The target is an anti-sigma factor antagonist from Planomonospora, possibly a single domain of it: MTPAPGRTPAFTASAGLHDDAVIVRAIGELDLAAAPILREQVERIWALPEVAVLIMDLSELTFCDSTGLSVLVAALRRSRERGTRFLLAGVGGRLARILALTGLDEAFTRYPDVTTALQAAAGRSAQRDGDRASGPDAAPAGAP

The starting design is a 64-residue minibinder: MTDEERMERRLAEIIARAEAMRASGRATLREKKRVMREFLRATGRFGPAQEAQFDYLQYLLFGL

Folding the sequences together gives this model.
């Protein structure tokens, strides 16, 4: 069904794979109207085998109400049931304040951005690999 | 009583406590956060019914 001209979707959710992590990028306003969009995207992830980490990139989220928080909590709980780590990236100031107000900040593992979240996920996945990816171009002091 | 019935009873008790806290207007932020955590800990499964209760809980405790 095509949206009417005056009802352009205010919210999008896209997913991408990075090794054994799935990154869902949520853009716009996460509210009652948008909740099904994010919920459906996350449900597709649960159909995938062997997803070790789900990273929810919220850096372009411009609004989140109680319905939005409920969708995030549902994703967290479903991740725990499946043994999938659930990480938030790019939590903005307003959402961060709501999480702190409600005490939900303690339930979510958060990182400043997707790059940092991926590094944390990769560190745990590569804890004991047995071989070293000693990439010759990898500078040890790459980003001081 | 089944595990699901036990969970539903526990969640209903938590919601009732949140309703009383809202009605009294006397609960501290710390107490409200504790109720939020208790709800999340008590849910064994987080399906549509629990999502709806959680949305209501946010309103009861924080006006959201």
């Amino acid at each position: 069904m095509t949206p009417a001209p005056g009802r352009t979707p205010a919210f999008t959710a896209s997913a991408g794979l990075h090794d054994d992590a799935v990154i869902v990028r949520a853009i716009g306003e996460l509210d009652l109207a948008a909740a099904p969009i994010l919920r459906e995207q996350v449900e597709r992830i649960w159909a995938l085998p062997e997803v070790a980490v789900l990273i929810m990139d919220l850096s372009e989220l411009t609004f989140c109400d109680s319905t939005g928080l409920s969708v995030l909590v549902a994703a967290l709980r479903r991740s725990r049931e499946r043994g999938t780590r659930f990480l938030l990236a790019g939590v903005g100031g307003r959402l961060a304040r709501i999480l702190a107000l409600t005490g939900l900040d303690e339930a979510f593992t958060r990182y400043p951005d997707v790059t940092t979240a991926l590094q944390a996920a990769a560190g745990r996945s590569a804890q004991r690999d047995g071989d070293r990816a000693s990439g010759p171009d990898a500078a040890p002091a790459g980003a001081p | 009583m089944t595990d699901e019935e036990r969970m539903e009873r526990r969640l209903a008790e938590i919601i009732a406590r949140a309703e009383a806290m809202r009605a009294s207007g006397r609960a501290t932020l710390r107490e409200k956060k504790r109720v939020m955590r208790e709800f999340l800990r008590a849910t064994g499964r987080f399906g549509p019914a629990q999502e709806a209760q959680f949305d209501y809980l946010q309103y009861l405790l924080f006006g959201l």

The site is mostly helical. On the target, Leu69, Val73 and Ala74 offer a nonpolar surface, bordered by Ser66, Thr67 and Ser70 and by the charged Arg39 and Arg77. Ala100, Leu101 and Thr102 end another helix, which runs into a loop at Gly103 and Leu104. The binder meets this surface with its second and third helices and the loop between them. All structures and outcomes here are computed, and none comes from an assay.

## Mutant 1: R45V

Arg45, in the binder's loop, only grazes target Glu81. R45V is predicted to destabilize the complex severely. Valine makes no lasting contact, and binder Asp55 shifts from target Ser66 to Ser70. So faint an original contact hardly explains the loss; arginine may support the loop's shape or supply useful charge.

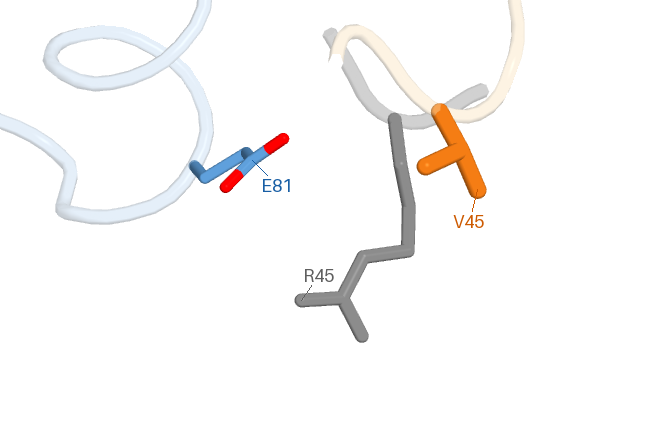
R45V near target Glu81, with the old side chain gray, the new one orange and target residues blue, as in the other close-ups. Each close-up shows one of several predicted models, with close polar atoms joined by dashes; a bond that most other predictions lack is treated as absent in the text.

## Mutant 2: T43Q/Q58T

Loop residue Thr43 hydrogen-bonds to target Arg77 through both backbone and side chain. Gln58, on helix 3, packs against target Ser66 and Leu69 and hydrogen-bonds to Ser70 and the Ser66 backbone. T43Q/Q58T scores below the running best, still the starting design. Gln43 keeps only the backbone bond, and Thr58 scarcely reaches Ser66. Threonine may be too short there, but either replacement could be responsible.

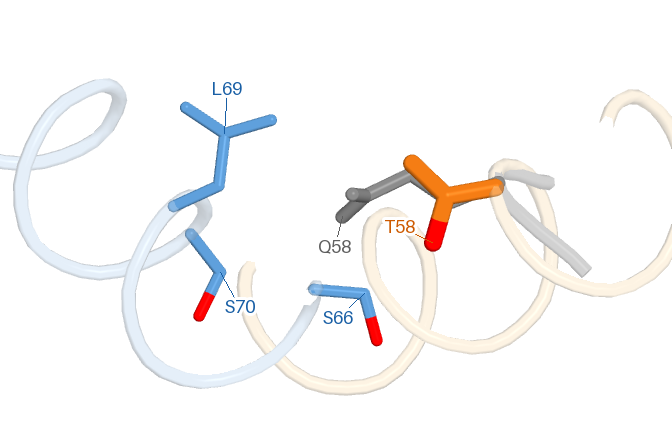
Q58T with target Ser66, Leu69 and Ser70.

## Mutant 3: M36S

Met36, on helix 2, brushes target Thr102 and Leu104. With M36S, the design falls far below the running best. Serine hydrogen-bonds to the Thr102 backbone, while binder Gln58 loses its hydrogen bonds and its packing on target Leu69. A small polar group probably leaves a nonpolar space unfilled, at a cost the new bond cannot repay.

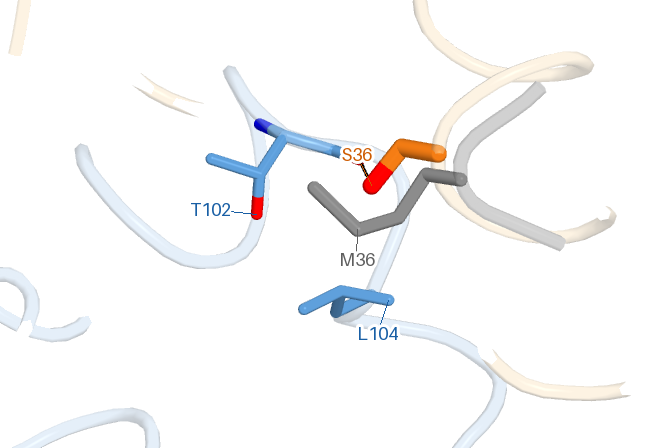
M36S with target Thr102 and Leu104.

## Mutant 4: L40K/F46K

The backbone of Leu40, on helix 2, hydrogen-bonds to target Arg77, and loop residue Phe46 lies against Val73, Ala74 and Arg77. L40K/F46K is predicted to destabilize the complex greatly, and no reliable binding arrangement emerges. Lysines plausibly suit neither the nonpolar patch nor the neighboring arginine's charge, though their separate effects are unknown.

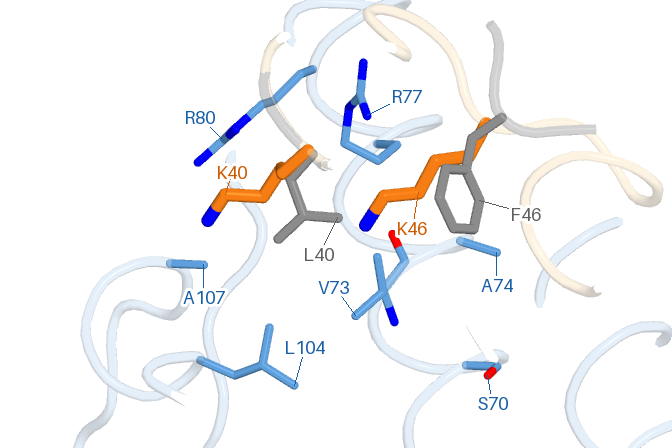
L40K/F46K laid onto the earlier pose, near target Val73, Ala74, Arg77 and Leu104.

## Mutant 5: L29I/E51Q

Leu29, on helix 2, makes glancing contact with target Leu101. Glu51, on helix 3, forms a salt bridge with target Arg39 and packs against Ala74. L29I/E51Q scores far below the running best. Ile29 has no persistent partner, while Gln51 hydrogen-bonds to Arg39 and rests on Ser70. Trading a charge pair for a neutral bond is the likelier cause, although Ile29 may contribute.

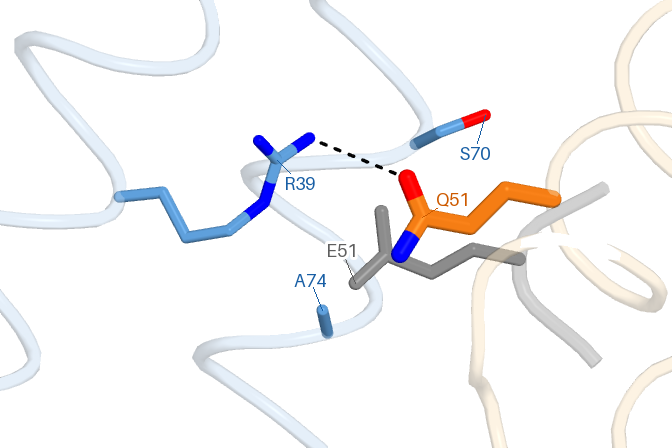
E51Q with target Arg39, Ser70 and Ala74.

## Mutant 6: T43E

T43E replaces only the loop threonine that bonds to target Arg77. The predicted effect is to destabilize the complex. Despite its complementary charge, glutamate forms no salt bridge, or any stable target contact, and binder Asp55 loses its bond to target Thr67. The loop may have trouble seating a long side chain here.

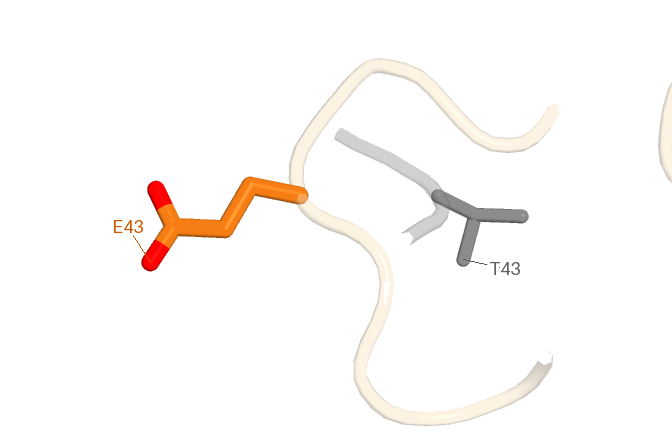
T43E, with the old binder laid onto the new pose and no target residue near enough to draw.

## Mutant 7: M36L

M36L changes the methionine that lightly touches target Thr102 and Leu104. It is predicted to stabilize the complex and becomes the running best. Leucine packs against both residues. Binder Lys33 and Leu64 also gain packing on target Thr102 and Ile98, respectively, though Phe54 leaves Leu104. Taken with the serine result, this suggests a space that wants nonpolar bulk, which branched leucine supplies better than flexible methionine.

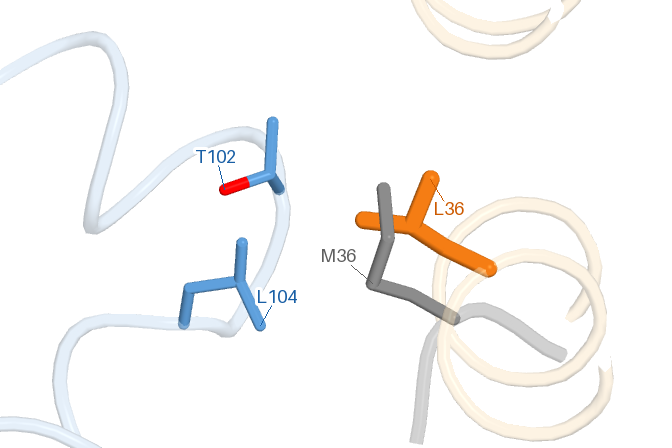
M36L with target Thr102 and Leu104.

## Mutant 8: I15L

Ile15, on helix 1, has no regular contact with the target. I15L scores about level with the running best and is not kept. Leucine also stays clear of the target, so a conservative swap away from the interface appears to matter little.

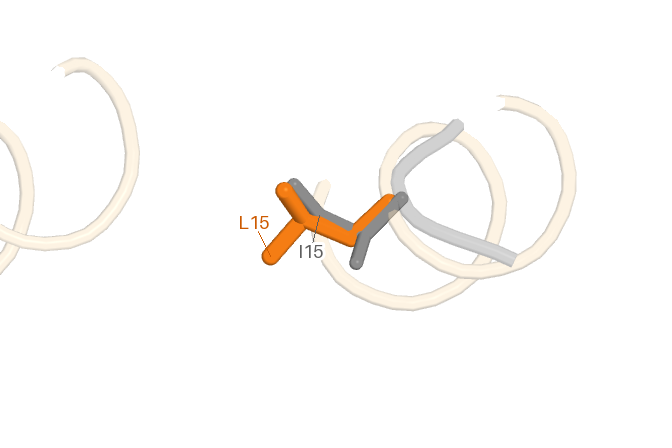
I15L, with no target residue near enough to draw.

## Mutant 9: T43A

T43A removes the hydroxyl with which Thr43 supplements its backbone bond to target Arg77. The mutant scores above the running best and takes its place, carrying Leu36 along. Alanine retains the backbone bond, so the side-chain bond is dispensable. Given the glutamate result, compactness may count for more here than polar groups.

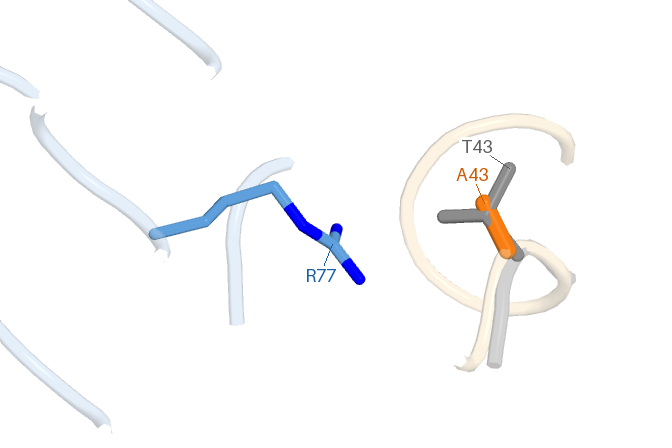
T43A with target Arg77.

## Mutant 10: F54P

Phe54, on helix 3, packs against target Ser70 and Val73. F54P brings a large predicted destabilization, and the binder cannot be placed with confidence. Proline removes the aromatic ring and lacks the amide hydrogen a helix needs, so lost packing and a distorted helix could both contribute.

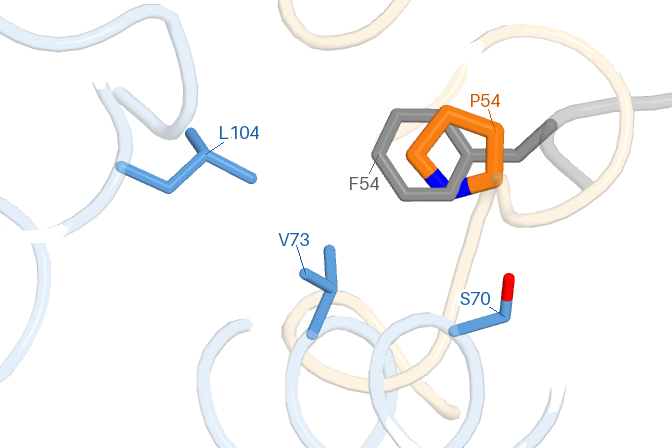
F54P laid onto the earlier pose, with target Ser70, Val73 and Leu104.

## Mutant 11: E51A

E51A truncates the glutamate that pairs with target Arg39 and touches Ala74. It scores far below the running best, with no dependable model of the complex. Alanine suits helices, so the missing salt bridge is the natural suspect, in line with the earlier mutant carrying Gln51.

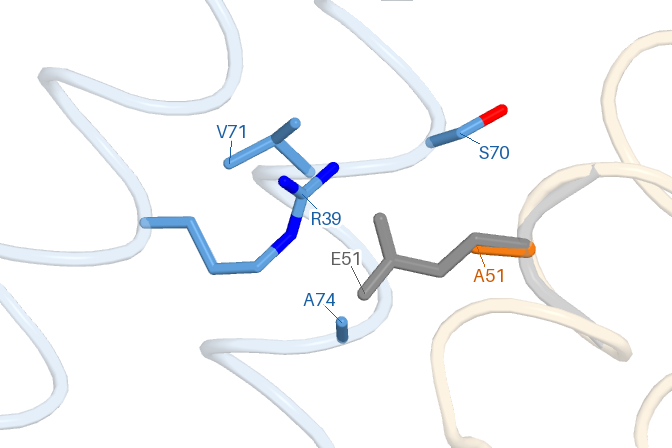
E51A laid onto the earlier pose, with target Arg39, Ser70, Val71 and Ala74.

## Mutant 12: A43K

Ala43 holds target Arg77 through its backbone. A43K is predicted to destabilize the complex sharply. Lysine barely reaches Arg77, which bonds instead to the backbone of binder Ala42 and Gly44. Length and like-charge repulsion may together rearrange the contact; charge alone cannot explain this position, since glutamate also fares poorly.

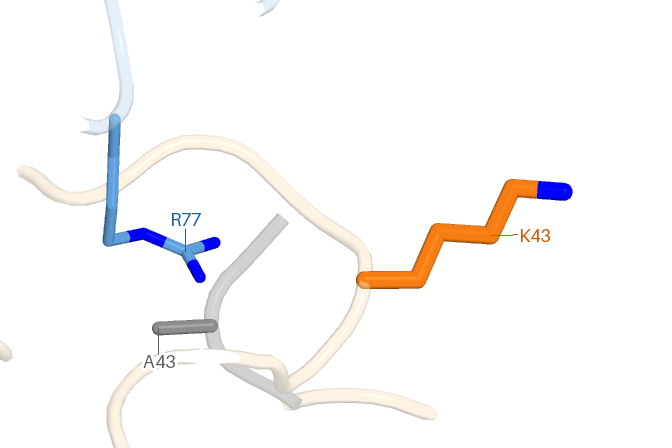
A43K with target Arg77, the old binder laid onto the new pose.

## Mutant 13: K33Q/D55V

In the running best, Lys33 on helix 2 packs against target Thr102 and Gly103, while Asp55 on helix 3 touches and hydrogen-bonds to Ser66 and Thr67. K33Q/D55V is predicted to stabilize the complex, and both replacements carry forward.

Gln33 keeps the packing and bonds to the backbone of target Ala100 and Leu101, probably using carbonyls exposed at the helix end. Val55 packs against Ser66 and Thr67 without hydrogen bonds, perhaps avoiding the cost of partly burying a charge. Binder Leu40 gains contact with target Val73 and Leu104, while Gln58 lets go of Leu69 and Ser70. The gain cannot be assigned to either replacement alone.

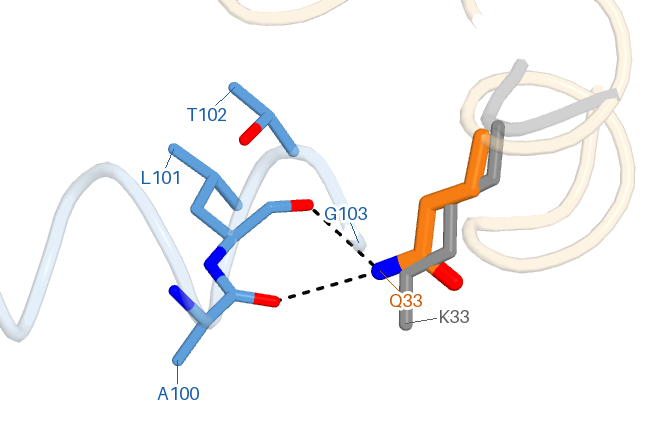
K33Q with target Ala100, Leu101, Thr102 and Gly103.

## Mutant 14: A43Y

A43Y puts an aromatic ring on the alanine whose backbone bonds to target Arg77. This mutant scores below the running best. Tyrosine keeps the bond and packs against Arg77, but binder Phe46 loses contact with both Val73 and Arg77. The added bulk seems to compete with a more useful neighbor.

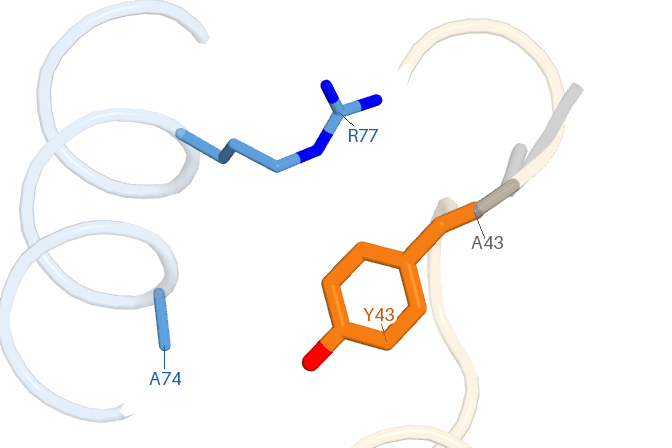
A43Y with target Ala74 and Arg77.

## Mutant 15: V55A

Val55 sits against target Ser66 and Thr67. V55A leaves predicted stability essentially unchanged, and valine stays. Alanine still touches Ser66, and its backbone bonds to Ser70. Binder Glu51 and Pro48 gain contacts with target Ser70 and Arg39, respectively, while Leu40 loses its packing. These shifts may offset each other.

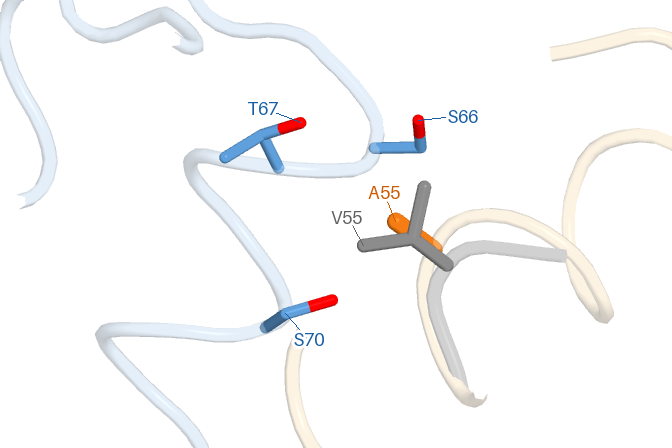
V55A with target Ser66, Thr67 and Ser70.

## Mutant 16: Q33R

Gln33 bonds to the backbone of target Ala100 and Leu101 and packs against Thr102 and Gly103. Q33R scores on a par with the running best, which keeps glutamine. Arginine reproduces all these contacts, suggesting that reach and hydrogen-bond donors matter more than charge.

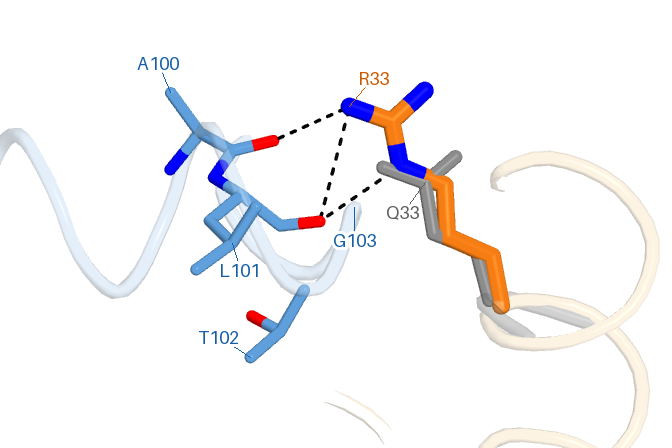
Q33R with target Ala100, Leu101, Thr102 and Gly103.

## Mutant 17: Q33S

Q33S shortens the same glutamine at the end of the target's Ala100–Thr102 helix. It is predicted to destabilize the complex and is dropped. Serine bonds to the Thr102 backbone but loses glutamine's bonds and packing. It is probably too short to reach Ala100 and Leu101.

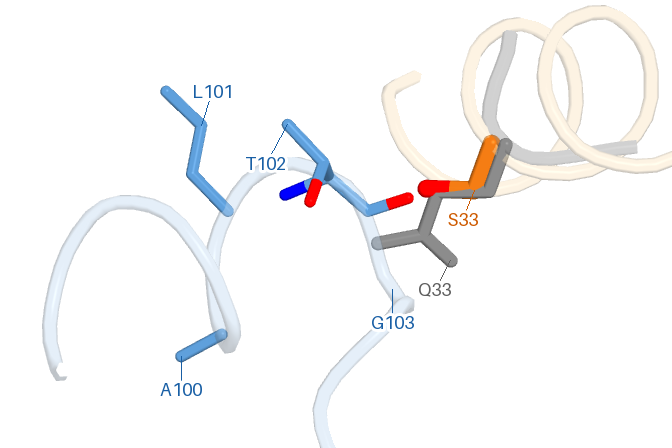
Q33S with target Ala100, Leu101, Thr102 and Gly103.

## What the target wants

The best design overall is mutant 13, K33Q/M36L/T43A/D55V relative to the start. It scores far above the starting design, and its interface is predicted with confidence.

Its sequence is: MTDEERMERRLAEIIARAEAMRASGRATLREKQRVLREFLRAAGRFGPAQEAQFVYLQYLLFGL

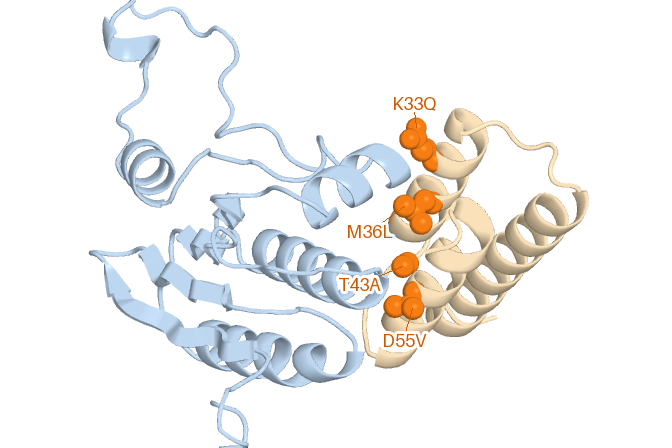
The final complex, with the target pale blue, the binder pale orange and side chains that differ from the start as orange spheres.

The predictions favor a nonpolar center on the binder: Leu36 against target Thr102 and Leu104, Leu40 against Val73 and Leu104, Phe46 against Val73, Ala74 and Arg77, and Phe54 against Ser70 and Val73. Binder Phe62 and Leu64 extend this packing around target Leu101, though neither is varied here.

Around that center, they favor glutamate at binder position 51 to pair with target Arg39, and a long donor such as glutamine or arginine at 33 for the backbone of Ala100 and Leu101. Position 43 does best with alanine, leaving the binder's backbone to hold target Arg77. Valine and alanine serve about equally at 55, beside target Ser66 and Thr67. Arg45 is worth keeping for reasons the contacts leave unclear, as is Gln58, on weaker evidence.

They disfavor long or bulky side chains at 43, serine at 33 or 36, a neutral residue at 51, proline at 54, and lysines placed together at 40 and 46. A new hydrogen bond or contact is no guarantee of better predicted binding, especially when it comes at the expense of neighboring interactions.